Shaping a minibinder against a CheW-like domain

The target was a CheW-like domain-containing protein from Bacillota. The site was a mixed surface of strands, loops and helix, with nonpolar side chains lying among polar and charged ones.

Target sequence: MDYENIEEFEDIEFPWLIFKLNSNLYTVNSKLITSIVIKPDEMTFVPNVANYMSGLIHLRGNVVPLINLKALFKISSKNEDVNEEEQKDVKGMVIVLEKDNSFAGLIVDEVLSVENITIFEETEEIRKMYKSGFIKGVAKGQKNSDVFLILDEERIMSMA

Starting design, a 90-residue minibinder: NPPPPSEEAQEKLDDLLFRLRAVIILYQQQDPDDPDFKEDLKDSLIRAAKNRGYTAEVEIDDDGVRFYVRDDDNPDEEYEEEIKVDFRPQ

The predicted pose of the binder on its target:
């Protein structure tokens, strides 16, 4: 099969966490995940940082910067039109990643599931679309035909 | 009634649809600087379909993308899909 040499997904033995920003589905390999927590109400504010840096939290002896992925990706929150009661009930989640002794907490709307994925072999045109962003690939869920956007976690964590 | 499509034809269509949906979602993730952003997306979708043996017609507005695809080798069926995507700047 023409796909035997796809090495960009070397962590295939670990399942992938599926999460949501608005109506779009994203994924990150669970090997990198140390915790998933409800977004805290209180965090340490850091002045004079980029708008996607929401603050800091302390988690099990580590200082974890929190990155608002919707702000980083420059997408608006569709929850702005919901009433206050619905906003209070939707807290968001934090996915805590660790790589090379660095930590980052990614603020997302919802964590959905842990799945195996089918790696999508991209044409050069599709590859060019995400070279300048925070996405490094696309994947297809084994249970359905939804598109999962694979995070470029190294690039995202470098923004913290 | 025409015979049901072969498993191969359905798999070919499913692969195309996944690729078109991926293109649309990836374009939504970008902050377009080009005033021709919608035209560039339309051209990308048409080219992606053509590379797979399909002719596509694409309609884009601020609320989403509607596309129609037809297999060049089986022109008697047209598949339509609409994907809701907010392209307004925020």
């Amino acid at each position: 099969m023409d796909y035997e040499n796809i090495e960009e997904f070397e962590d295939i033995e670990f399942p992938w966490l599926i999460f949501k920003l608005n109506s779009n589905l994203y994924t990150v390999n669970s090997k990198l995940i140390t915790s998933i927590v409800i977004k805290p109400d209180e965090m340490t504010f850091v002045p004079n940082v980029a708008n996607y840096m929401s603050g800091l939290i302390h988690l099990r002896g580590n200082v974890v910067p929190l990155i608002n992925l919707k702000a980083l990706f420059k997408i608006s929150s569709k929850n702005e039109d919901v009433n206050e009661e619905e906003q209070k009930d939707v807290k968001g989640m934090v996915i805590v990643l660790e790589k090379d002794n660095s930590f980052a907490g990614l603020i997302v709307d919802e964590v959905l599931s842990v799945e195996n994925i089918t790696i999508f072999e991209e044409t050069e045109e599709i590859r060019k679309m995400y070279k300048s962003g925070f996405i490094k690939g696309v994947a297809k869920g084994q249970k359905n035909s939804d598109v999962f956007l694979i995070l470029d976690e190294e690039r995202i964590m470098s923004m913290a | 009634n025409p015979p049901p499509p072969s498993e191969e034809a359905q798999e070919k269509l499913d692969d195309l649809l996944f690729r078109l949906r991926a293109v649309i979602i990836l374009y939504q993730q970008q902050d377009p600087d080009d005033p021709d952003f919608k035209e560039d997306l339309k051209d990308s979708l048409i080219r992606a379909a053509k590379n797979r043996g399909y002719t596509a017609e694409v309609e884009i507005d601020d609320d989403g993308v509607r596309f129609y695809v037809r297999d060049d080798d089986n022109p008697d069926e047209e598949y339509e899909e609409e994907i809701k995507v907010d392209f307004r700047p925020q």

All structures and binding effects were computed, and none was measured. Each swap altered the binder, and each step was compared with the current lead, initially the starting design.

The first step was A22G, in the binder's first helix, where alanine rested against target V147. Predicted binding was weaker, and the swap was dropped. No reliable bound arrangement emerged, but glycine removes a methyl group and loosens helices, and either effect could have mattered.

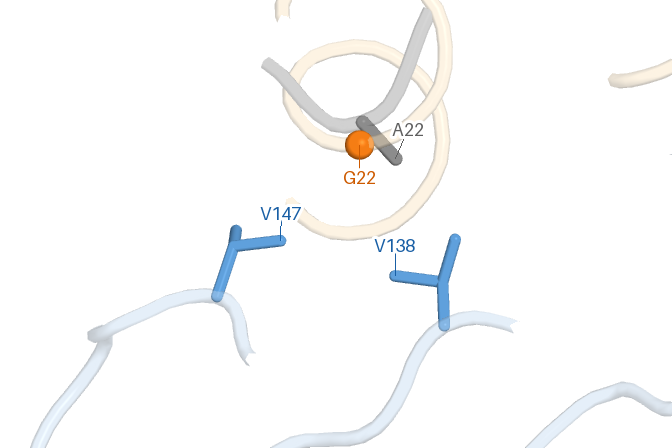
A22G near target V138 and V147, with the old side chain gray, the new one orange and target residues blue. The close-ups each come from a single predicted structure, whose polar contacts are dashed; the text counts only contacts that most of the models share.

Next came A22M, L26F, Q28A and R47M together. Besides the A22 contact with target V147, binder L26 lay against the target's I126, M129, Y130, V138 and L149, Q28 hydrogen-bonded to its N24, and R47 formed a salt bridge with its E125. The calculation strongly disfavored the set, which was discarded. The binder could not be placed with confidence; crowding and lost polar bonds were both plausible causes.

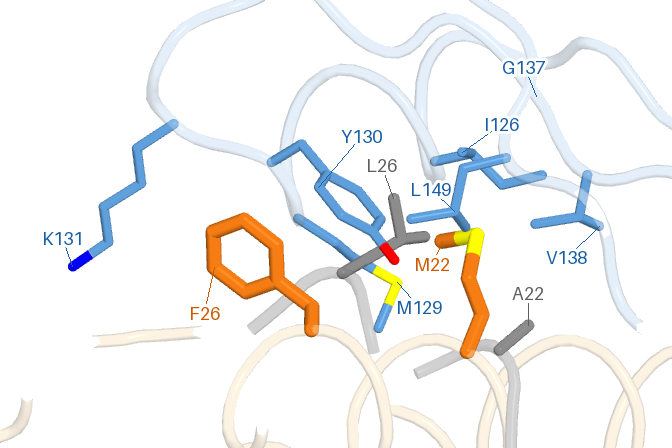
L26F and A22M near target I126, M129, Y130, V138 and L149.

Q29H was paired with Q90N. Binder Q29 hydrogen-bonded to target Y26 and touched L149, while the terminal Q90 met target S76. The modelled interaction got stronger, making this the current lead. H29 kept the bond and packed on target Y26 and F73, and N90 hydrogen-bonded to target K78. A polar ring may have suited that aromatic neighborhood, though neither swap was tested alone.

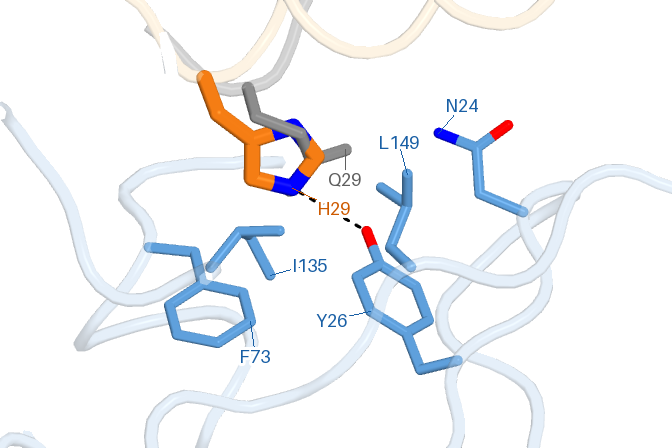
Q29H near target N24, Y26, F73, I135 and L149.

D31F replaced a loop aspartate that had no lasting contact with the target. It was predicted to improve binding and was carried forward. F31 lay against target K131, and binder H29 picked up target I135 and L149, although R19 lost a salt bridge to target E121. The ring probably made use of the lysine's long hydrocarbon stem.

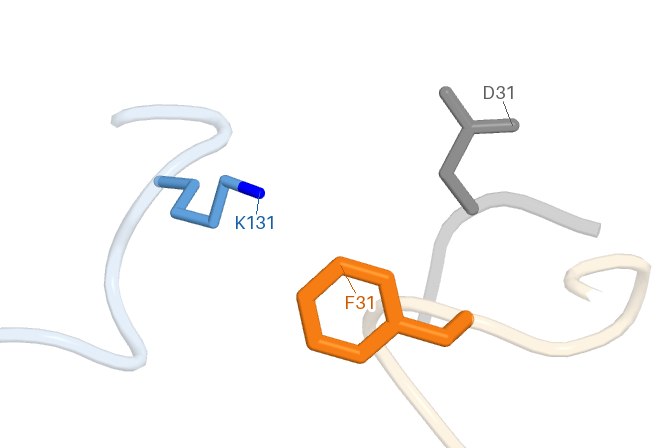
D31F beside target K131, with the old binder laid onto the new pose.

R21F and Y27M changed the first helix, where R21 grazed target S145 and V147, and Y27 leaned on target M129. Predicted binding was much weaker, so neither was kept. Without a dependable model of the complex, the cause remained unclear.

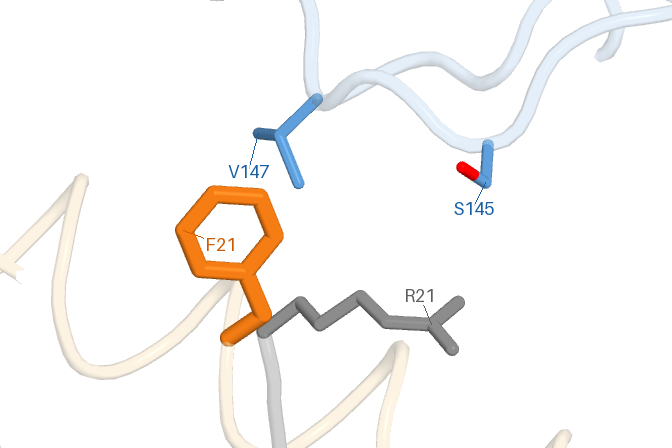
R21F near target S145 and V147.

F18Y added a hydroxyl to a ring that sat among target F120, V138, K140 and V147. The calculation disfavored it, and phenylalanine stayed. Tyrosine hydrogen-bonded to the backbone of target A139 and reached S145, but lost V138. The new bond may not have repaid the cost of burying a hydroxyl and giving up nonpolar packing.

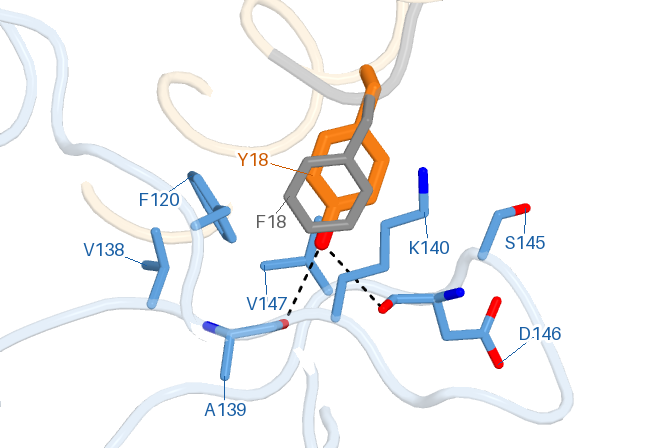
F18Y among target F120, V138, A139, K140 and V147.

In the second helix, R47K and R52Q replaced the salt-bridge partner of target E125 and an arginine that brushed target T123. The modelled interaction got weaker, and the current lead stood. K47 hardly reached E125, Q52 still only skimmed T123, and binder Q28 lost its bond to target N24. Lysine's shorter reach may have contributed.

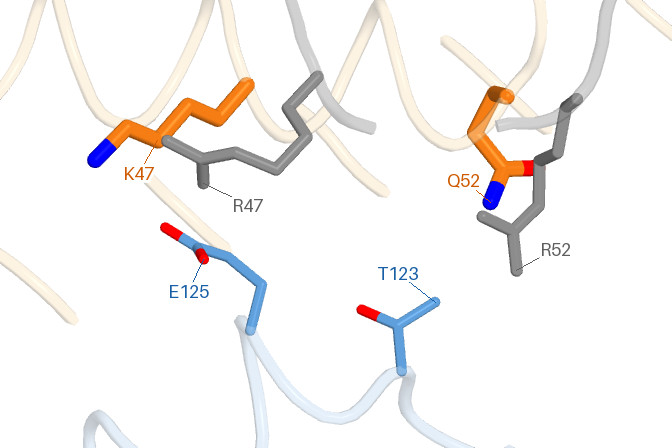
R47K and R52Q near target T123 and E125.

A22R put a long, charged side chain in place of the alanine facing target V147. It was predicted to impair binding severely and was set aside. No trustworthy pose was found. Taken with the glycine result, this suggested a tight nonpolar space that alanine filled well.

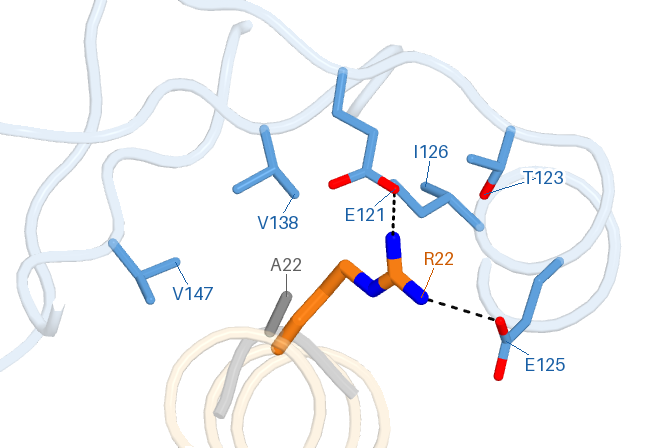
A22R near target E125, I126, V138 and V147.

R52Y, made alone, altered the arginine that lightly touched target T123. Predicted binding was weaker, and arginine was retained. Tyrosine made no persistent target contact, and binder Q28 again lost its bond to target N24. The marginal contact at position 52 did little to explain the result.

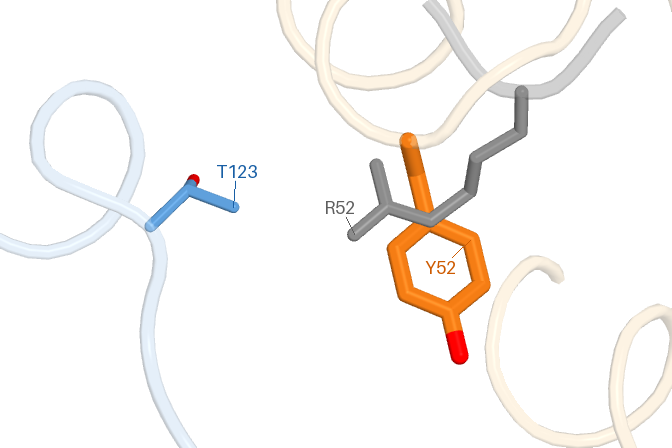
R52Y near target T123.

D15P and Q30F followed, both in the first helix. D15 grazed target F120, and Q30 hydrogen-bonded to the backbone of target M129. The pair was heavily disfavored by the calculation and dropped. P15 made no steady contact, while F30 packed on target M129, Y130 and I135 without the bond. Proline may have distorted the helix, and phenylalanine could not satisfy backbone polar groups.

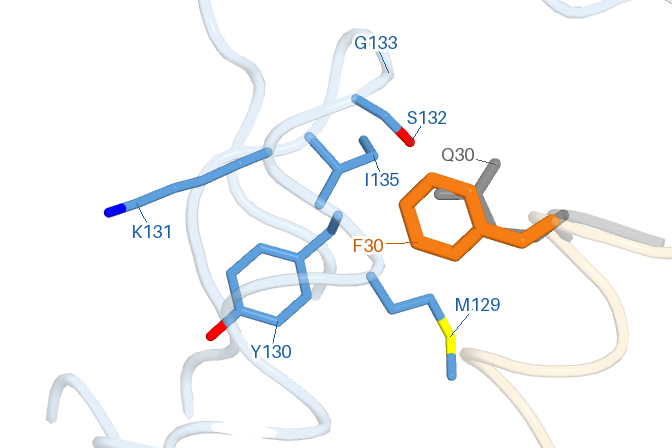
Q30F near target M129, Y130, S132 and I135.

F31I and D86R changed two binder loop residues, one resting on target K131 and the other just reaching target K78. The modelled interaction got far weaker, and both were abandoned. The pose was uncertain, but losing the flat ring or bringing positive charge near a lysine could each have hurt.

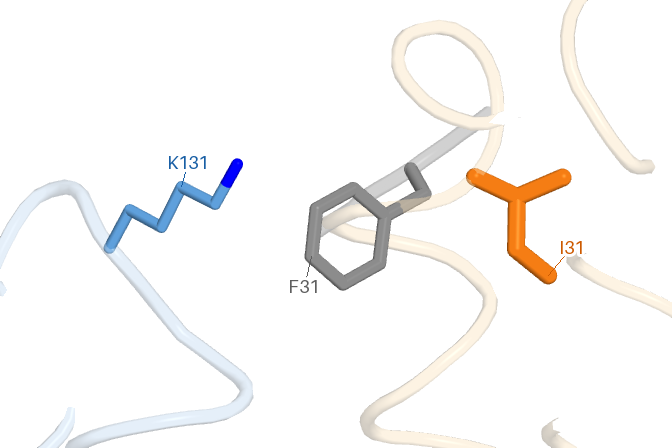
F31I beside target K131.

F18Y was then combined with V23L. Binder F18 still lay among target F120, V138, K140 and V147, and V23 lightly touched target I126 and M129. Predicted binding was much weaker, leaving the current lead in place. L23 packed on M129, but Y18 lost both F120 and V138. Given its earlier showing, tyrosine probably bore part of the blame.

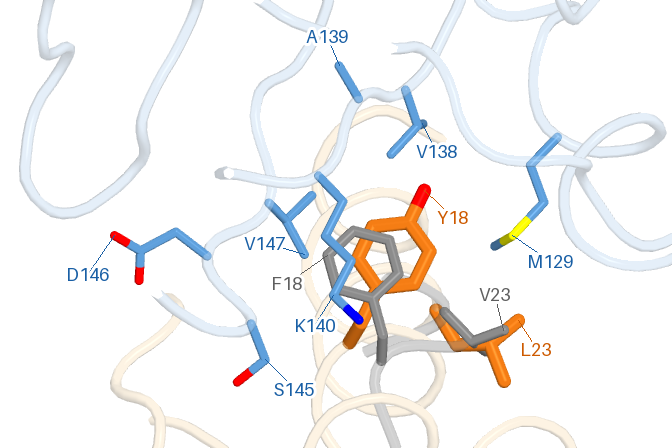
F18Y and V23L near target M129, V138, K140 and V147.

Q28H and Q30E replaced glutamines hydrogen-bonded to target N24 and the backbone of target M129, respectively. The calculation strongly favored the pair, which became the current lead. H28 kept the N24 bond. E30 packed on target M129, Y130 and S132, and hydrogen-bonded to the backbone of K131 and S132 and to the S132 side chain. A carboxylate is well suited to a loop presenting amide and hydroxyl donors, so E30 was the likelier source of the gain, though it was not isolated.

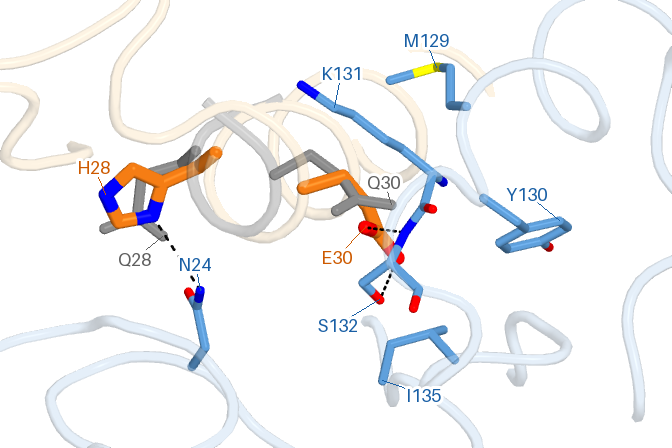
Q30E and Q28H near target N24, M129, Y130, K131 and S132.

F18W, V23I, Y27G and N74A arrived together. Binder F18 touched the target's F120, V138, K140, S145 and V147, V23 its I126 and M129, and Y27 its M129, while N74 had no regular partner. Predicted binding was stronger, and all four were carried forward. W18 kept the old contacts, added target A139 and hydrogen-bonded to the D146 backbone. I23 met target E125 and I126, G27 scarcely touched M129, and A74 stayed out of contact. Binder F37 and A48 now reached target M129 and E125, respectively. Tryptophan, unlike tyrosine, gained a bond without surrendering V138, which may have helped, but no single swap could be credited.

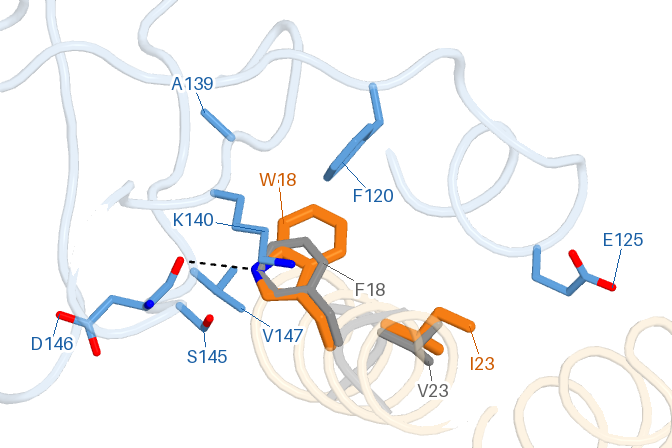
F18W and V23I near target F120, E125, A139, K140, D146 and V147.

E78V changed a binder loop residue with no stable target contact. Predicted binding was essentially unchanged, and the swap was not adopted. Valine made no steady contact either, as would be expected away from the interface.

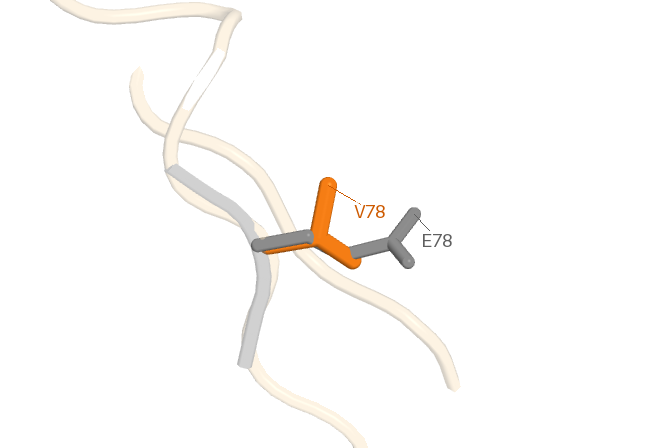
E78V, with no target residue close enough to be drawn.

E30I and D86W replaced the glutamate bonded to target K131 and S132 and a loop aspartate then without a lasting partner. They were predicted to impair binding greatly and were discarded. I30 kept only packing on target M129, and the binder's second helix lost contacts with target M129 and E125. W86 packed against and hydrogen-bonded to target N79, apparently too little to offset the losses.

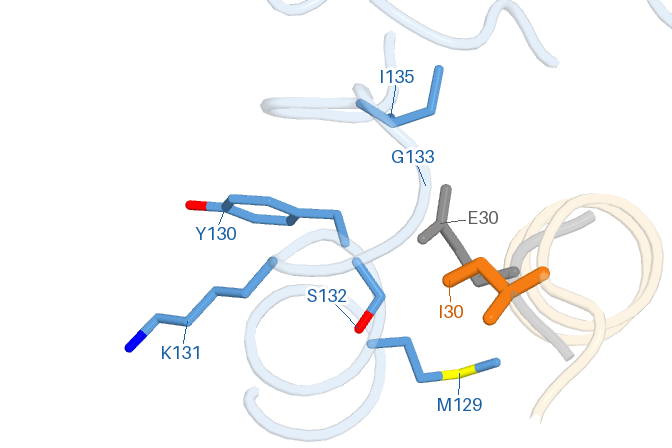
E30I near target M129, Y130, K131 and S132.

E30S and R52T exchanged the same loop-binding glutamate and the arginine skimming target T123. The modelled interaction got much weaker, so the current lead was kept. S30 bonded only to the backbone of target M129, T52 had no steady contact, and binder L26 lost target V138. Serine, short and uncharged, probably could not stand in for the carboxylate, although removing R52 may also have cost something.

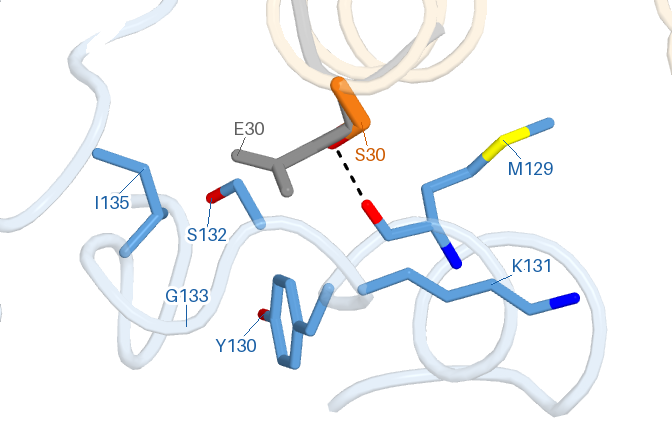
E30S near target M129, Y130, K131 and S132.

R19M replaced a first-helix arginine that loosely touched target F120, E121, T123 and I126. The calculation rated it about the same, and it was not taken up. M19 packed on T123 while binder F37 lost target M129, perhaps an even trade.

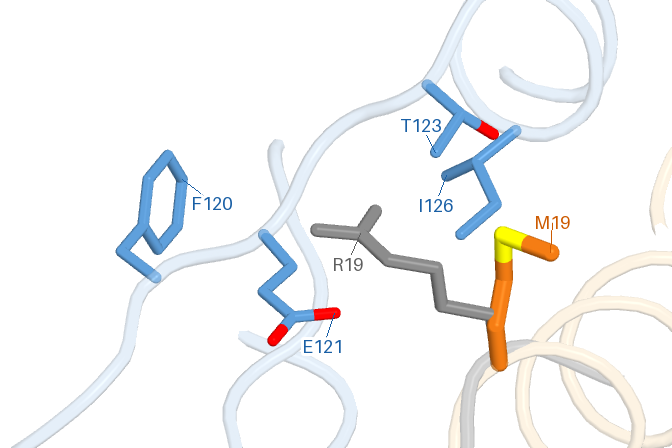
R19M near target F120, E121, T123 and I126.

The best design overall carried F18W, V23I, Y27G, Q28H, Q29H, Q30E, D31F, N74A and Q90N. Its predicted binding was far stronger than that of the starting design, and its interface was modelled with confidence.

Final sequence: NPPPPSEEAQEKLDDLLWRLRAIIILGHHEFPDDPDFKEDLKDSLIRAAKNRGYTAEVEIDDDGVRFYVRDDDAPDEEYEEEIKVDFRPN

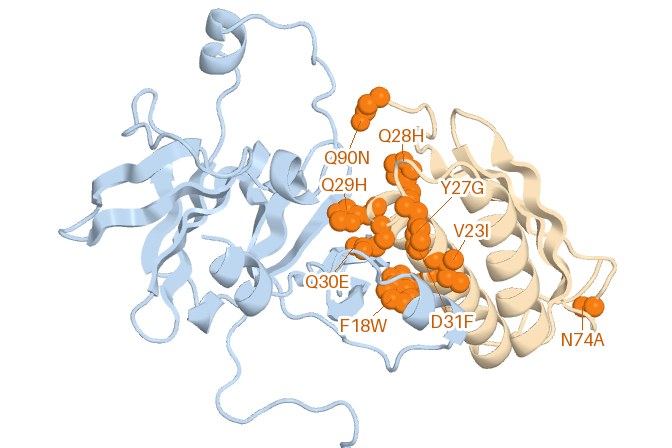
The final complex, with the target pale blue, the binder pale orange and side chains that differ from the start as orange spheres.

The predictions favored a binder whose first helix carried most of the interface. That meant a large aromatic at position 18, with tryptophan against target F120, V138 and K140, and a small alanine at 22 facing target V147. Aliphatic residues at 23, 25 and 26 covered the target's nonpolar patch around I126, M129, V147 and L149. At the helix end, the favored designs had histidine at 29 beside target Y26 and F73, glutamate at 30 bonded to the target's K131 and S132, and phenylalanine at 31 on K131. Binder F37, A48 and N51 added support at target M129 and E125.

The calculations argued against tyrosine at 18, glycine or arginine at 22, and tyrosine at 52. Designs with a nonpolar residue or serine at 30 also had much weaker predicted binding, though always alongside another swap. The swaps tried at binder positions 19 and 78 made little predicted difference.